# Redesigning an antibody against a response regulator domain

The target is a response regulatory domain-containing protein from an unclassified Spirochaetota bacterium, and the binder is an antibody Fv. Every structure and binding outcome here is computed, not measured.

Target sequence: MGAGIRINSEAVREEERAVPKVLIVDDDKDLLVGQKAFLEKRGYQVETASSAGEGLKRLESFTPDLILADLMMEHYDTGFVFCKKVKDDPRMAAVPIIMQTSAPKELGFTLEAYNERARKWMKVDEILTKPVPLEDLVGKIEQHLAR

Starting design: VH: QVQLVQSGAEVKKPGSSVKVSCKASGYDFGDYRMHWVRQAPGQGLEWIGYIALYLDFTEYNQKFKDKATITADESTNTAYMELSSLRSEDTAVYYCARLSRGLDYWGQGTLVTVSS VL: DIQMTQSPSTLSASVGDRVTITCSASSSVSRLHWYQQKPGKAPKLLIYTVSNLQSGVPARFSGSGSGTEFTLTISSLQPDDFATYYCHQISGGPSTFGQGTKVEVK

Numbering runs sequentially along each chain. Antibody residues are marked VH or VL, and unmarked residues belong to the target.

The starting design sits over the target loop from Met72 to Asp77. VH Leu99, VH Ser100, VL His33 and VL Ile90 gather around Tyr76. Salt bridges join VH Arg101 to Asp27, VH Arg33 to Asp77, VH Asp31 to Lys85 and VL Arg31 to Glu106, while CDR-H2 rests against helical residues including Val81 and Trp121.

## VH F57Y and S100D

VH Phe57 in CDR-H2 grazes Arg117, and VH Ser100 in CDR-H3 shares a backbone hydrogen bond with Tyr76. Does this candidate gain or lose predicted affinity?

It loses heavily, and no reliable pose emerges. The aspartate may be unwelcome beside a loop carrying acidic Glu74 and Asp77, though this pair cannot separate the two changes.

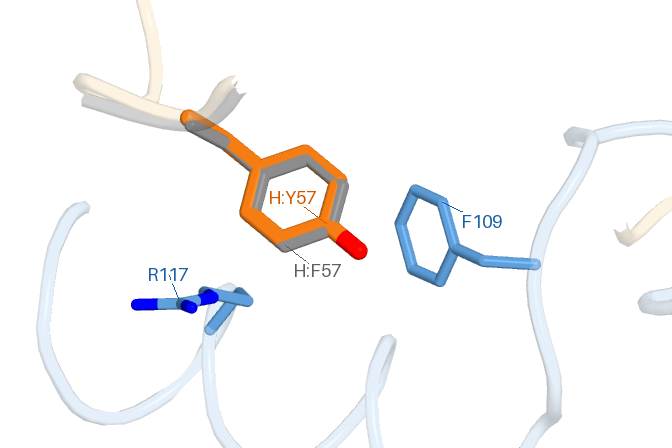
VH F57Y is overlaid on the earlier pose near Phe109 and Arg117, with the old side chain gray, the new one orange and target residues blue. Throughout, dashed lines are the polar contacts of just the one model drawn; the description keeps to bonds found in a majority of the models.

## VH L55V with VL R31F and I90T

VH Leu55 lies against Phe80. VL Arg31 in CDR-L1 contacts Met72 and Tyr76 and pairs with Glu106, while VL Ile90 in CDR-L3 meets Tyr76 through packing and a backbone hydrogen bond. If we introduce these changes, should we expect improvement?

No, expect a steep decline, with no dependable placement on the target. Disturbing two neighbours of Tyr76 together may cost too much, but no single change can be blamed.

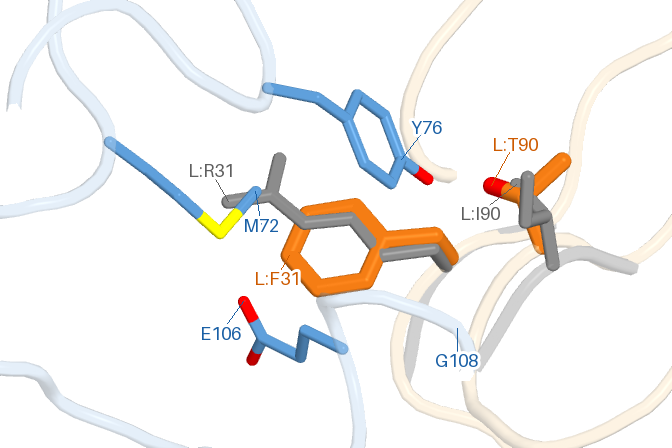
VL R31F and I90T are overlaid on the earlier pose beside Met72, Tyr76 and Glu106.

## VH F57Y and S100G with VL R31F

The original residues again touch Arg117 (VH Phe57), the Tyr76 backbone (VH Ser100), and Met72, Tyr76 and Glu106 (VL Arg31). What is the expected change in affinity?

An increase, so all three changes carry forward. VH Tyr57 settles against Arg117, and VH Gly100 only brushes the target loop. VL Phe31 gives up the salt bridge but keeps the packing and adds Leu107, suggesting that this partly hydrophobic patch suits a ring. The tyrosine's success here also points to VH S100D as the earlier problem.

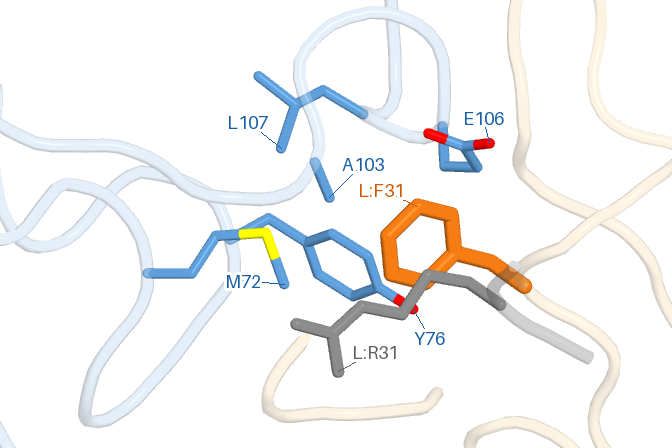
VL R31F is shown with Met72, Tyr76, Glu106 and Leu107.

## VH Y32N and VL S91A

VH Tyr32 in CDR-H1 leans on His75, and VL Ser91 skims the stretch from Lys105 to Gly108. Is affinity predicted to rise or fall against the best design so far?

It falls. VH Asn32 hydrogen-bonds to His75, and VL Ala91 just reaches Glu106. Tyr76 gains packing from VH Arg33 and a backbone bond from VH Gly100, but loses its hydrogen bond with VL His33. The new contacts may not repay that loss and the missing ring.

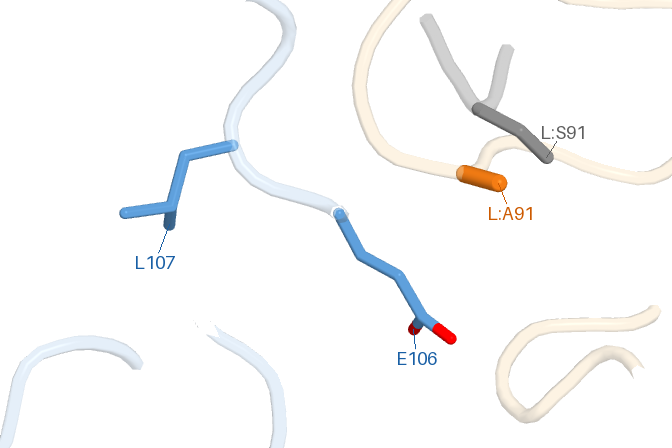
VL S91A is shown beside Glu106 and Leu107.

## VH L55V and VL P94R

VH Leu55 now rests on Arg117 and Met122, while VL Pro94 has no lasting target contact. Should we expect these changes to improve the binder?

Yes, improvement is predicted, and both are kept. VH Val55 nestles against Tyr114, Ala118 and Trp121, where a shorter hydrophobic side chain may fit better. VL Arg94 makes no steady contact, but nearby VL Gly92 gains a backbone hydrogen bond to Glu106. Removing the proline may let CDR-L3 adjust, so either change could be responsible.

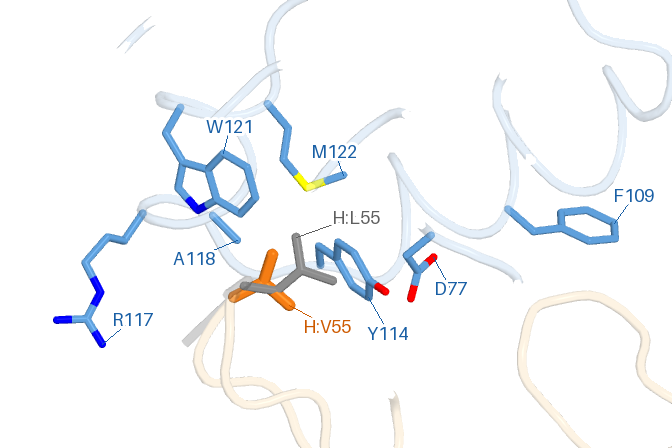
VH L55V is shown among Tyr114, Arg117, Ala118, Trp121 and Met122.

## VH D56Y and VL S30A

VH Asp56 lightly touches Arg117, as VL Ser30 does Glu106. What shift in affinity should we expect?

A decrease. VH Tyr56 makes a backbone hydrogen bond with Arg117, and VL Ala30 packs against Glu106. These added contacts do not explain the decline, though losing a negative charge near Arg117 might contribute.

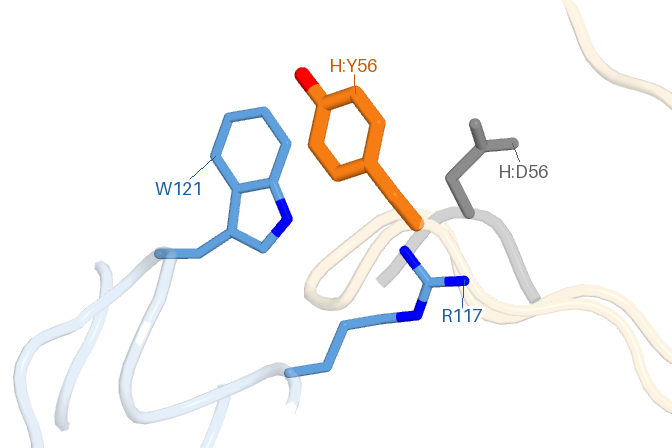
VH D56Y is shown with Arg117 and Trp121.

## VH R33M and VL G92W

VH Arg33 forms a salt bridge with Asp77 and a hydrogen bond with Tyr114. VL Gly92 bonds to Glu106 through its backbone. Does the candidate gain or lose modelled affinity?

It loses a great deal, and its pose is uncertain. Methionine cannot replace arginine's charge, and tryptophan may disturb a loop shape that glycine allows. Either could be enough.

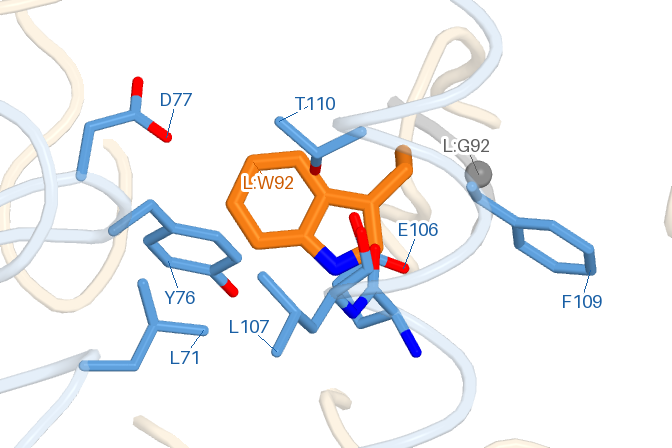
VL G92W is overlaid on the earlier pose near Tyr76, Glu106 and Phe109.

## VH L99P and VL G92A

VH Leu99 presses against Tyr76, and VL Gly92 holds its bond to Glu106. If we introduce proline and alanine, should we expect a better binder?

No, expect a much weaker one, with no convincing complex. Both changes restrict backbone freedom, which may distort the two CDR3 loops around Tyr76.

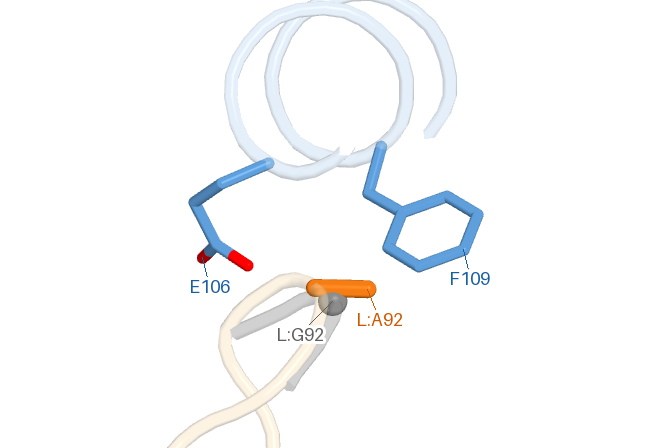
VL G92A is overlaid on the earlier pose beside Glu106 and Phe109.

## VH Y32N, Y50G and G102T with VL G92L

VH Tyr32 contacts His75, VH Tyr50 grazes Tyr114, VH Gly102 has no regular partner, and VL Gly92 bonds to Glu106. What is the expected effect on affinity?

A large decrease, without a trustworthy pose. Removing two rings and replacing two glycines could reshape several loops, and the cause cannot be narrowed further.

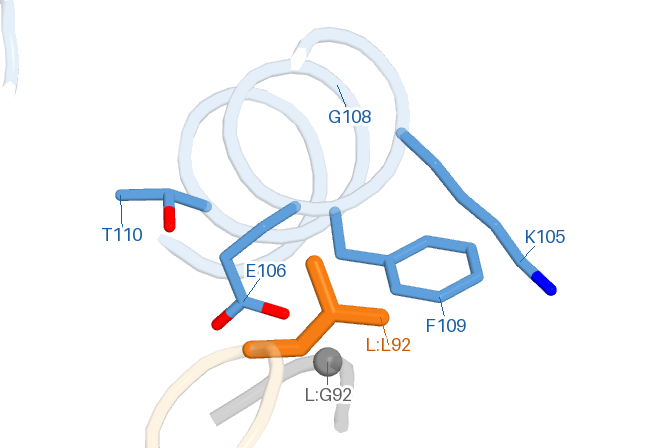
VL G92L is overlaid on the earlier pose near Glu106, Phe109 and Thr110.

## VL G92R and G93S

Beside the bond from VL Gly92 to Glu106, VL Gly93 brushes the same residue. Is the candidate predicted to bind more or less tightly?

Less tightly. Both new residues pack against Phe109, and VL Ile90 gains a backbone bond to Tyr76. However, the bond from VL position 92 to Glu106 disappears, as does that from VL His33 to Tyr76. Small and large replacements for VL Gly92 have now all accompanied declines. Its backbone flexibility probably matters, although it has never been changed alone.

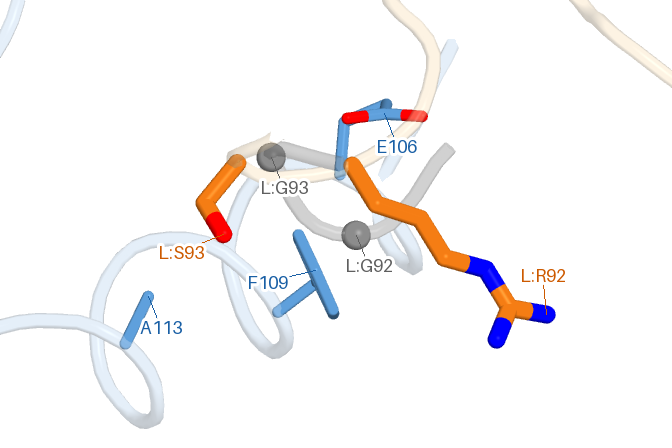
VL G92R and G93S are shown with Glu106, Phe109 and Ala113.

## VH Y32T and R33F with VL G93Y

VH Tyr32 lies on His75, VH Arg33 engages Asp77 and Tyr114, and VL Gly93 skims Glu106. Should we expect improvement from these three changes?

No, a severe decline is predicted, and the pose is unresolved. As with methionine, phenylalanine at VH position 33 removes a charged partner for Asp77. That is a plausible shared cause, though the other changes may contribute.

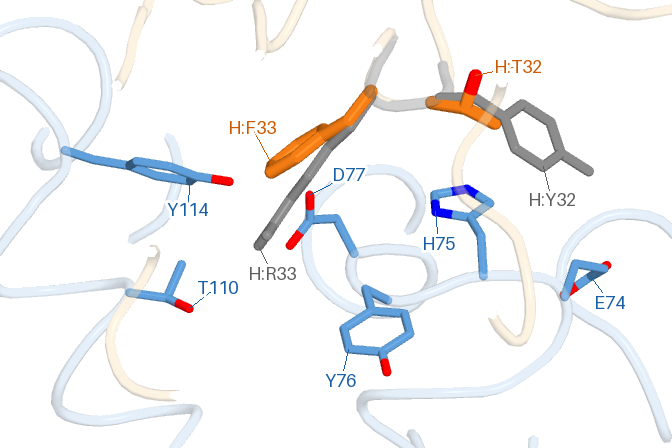
VH R33F and Y32T are overlaid on the earlier pose near His75, Asp77 and Tyr114.

## VH Y54F and R101P with VL F31L

VH Tyr54 hydrogen-bonds to Asp77 and Tyr114 and packs against Asp77, Val81 and Trp121. VH Arg101 pairs with Asp27 and bonds to the Met73 backbone. VL Phe31 covers Met72, Tyr76 and Glu106. What change in affinity is expected?

A sharp decrease, with no credible pose. The candidate sheds a hydroxyl, a positive charge and an aromatic ring, probably weakening several anchors at once.

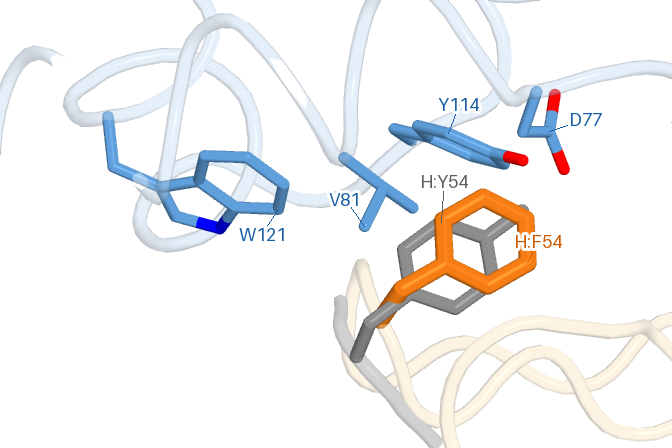
VH Y54F is overlaid on the earlier pose among Asp77, Val81, Tyr114 and Trp121.

## VH R101K and L103F with VL V50A and I90T

VH Arg101 holds Asp27 and the Met73 backbone, and VL Ile90 packs against Tyr76. Neither VH Leu103 nor VL Val50 steadily touches the target. Does this candidate gain or lose predicted affinity?

It gains, and all four changes carry forward. VH Lys101 keeps the Asp27 salt bridge and makes a backbone hydrogen bond with Tyr76. VL Thr90 also hydrogen-bonds to Tyr76, and VH Tyr57 regains its packing on Arg117. Keeping the charge while adding polar partners for Tyr76 may explain the gain. VH Phe103 and VL Ala50 still lack steady contacts but could help indirectly.

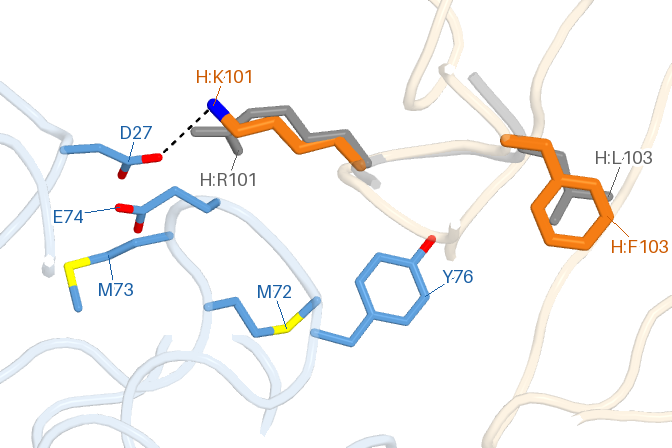
VH R101K and L103F are shown with Asp27, Met73 and Tyr76.

## VH D31L and G100D with VL F31Y

VH Asp31 pairs with Lys85, packs on Val81 and makes a backbone bond with His75. VH Gly100 skims Glu74 through Tyr76, and VL Phe31 lies against Met72, Tyr76 and Glu106. If we make these changes, should we expect improvement?

No, expect a large decline, with no reliable pose. Leucine cannot keep the Lys85 salt bridge, and aspartate at VH position 100 again brings negative charge toward an acidic loop. Both are plausible causes, and the tyrosine's effect is unknown.

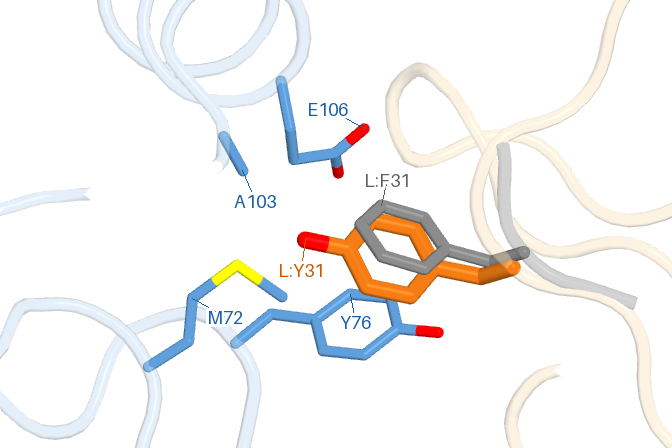
VL F31Y is overlaid on the earlier pose near Met72, Tyr76 and Glu106.

## What the predictions favor

The best design overall carries VH L55V, F57Y, S100G, R101K and L103F with VL R31F, V50A, I90T and P94R. It is predicted to bind far better than the start, with a confidently modelled interface.

Final design: VH: QVQLVQSGAEVKKPGSSVKVSCKASGYDFGDYRMHWVRQAPGQGLEWIGYIALYVDYTEYNQKFKDKATITADESTNTAYMELSSLRSEDTAVYYCARLGKGFDYWGQGTLVTVSS VL: DIQMTQSPSTLSASVGDRVTITCSASSSVSFLHWYQQKPGKAPKLLIYTASNLQSGVPARFSGSGSGTEFTLTISSLQPDDFATYYCHQTSGGRSTFGQGTKVEVK

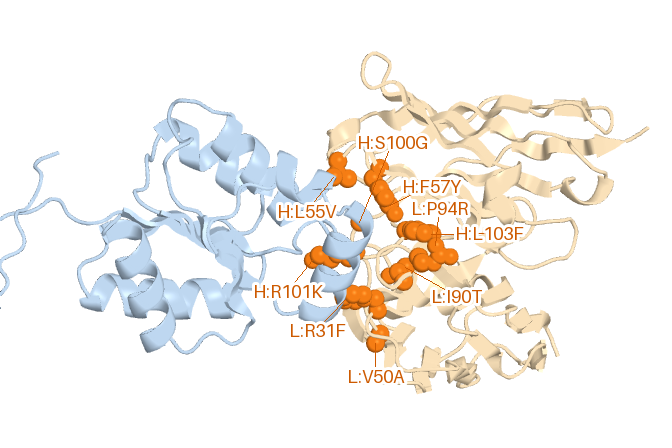
The whole final complex shows the target in pale blue, the binder in pale orange and the side chains that differ from the start as orange spheres.

The predictions favor surrounding Tyr76 with hydrophobic packing from VH Leu99 and VL Phe31, and with hydrogen bonds from VL His33, VL Thr90 and the VH Lys101 backbone. Around that centre they favor complementary charges: VH Lys101 for Asp27, VH Arg33 for Asp77 and VH Asp31 for Lys85.

Aromatic side chains suit VH Tyr32 against His75, VH Tyr54 against Val81 and Trp121 with a hydrogen bond to Asp77, and VH Tyr57 against the helix bearing Tyr114 and Arg117. Compact, hydrophobic VH Val55 fits the same helix, and glycine at VL position 92 offers its backbone to Glu106.

The predictions argue against aspartate at VH position 100, proline at VH positions 99 and 101, uncharged replacements for VH Asp31 or VH Arg33, and replacing VH Tyr32 or VL Gly92. Because every candidate combines changes, these preferences remain inferences about individual positions.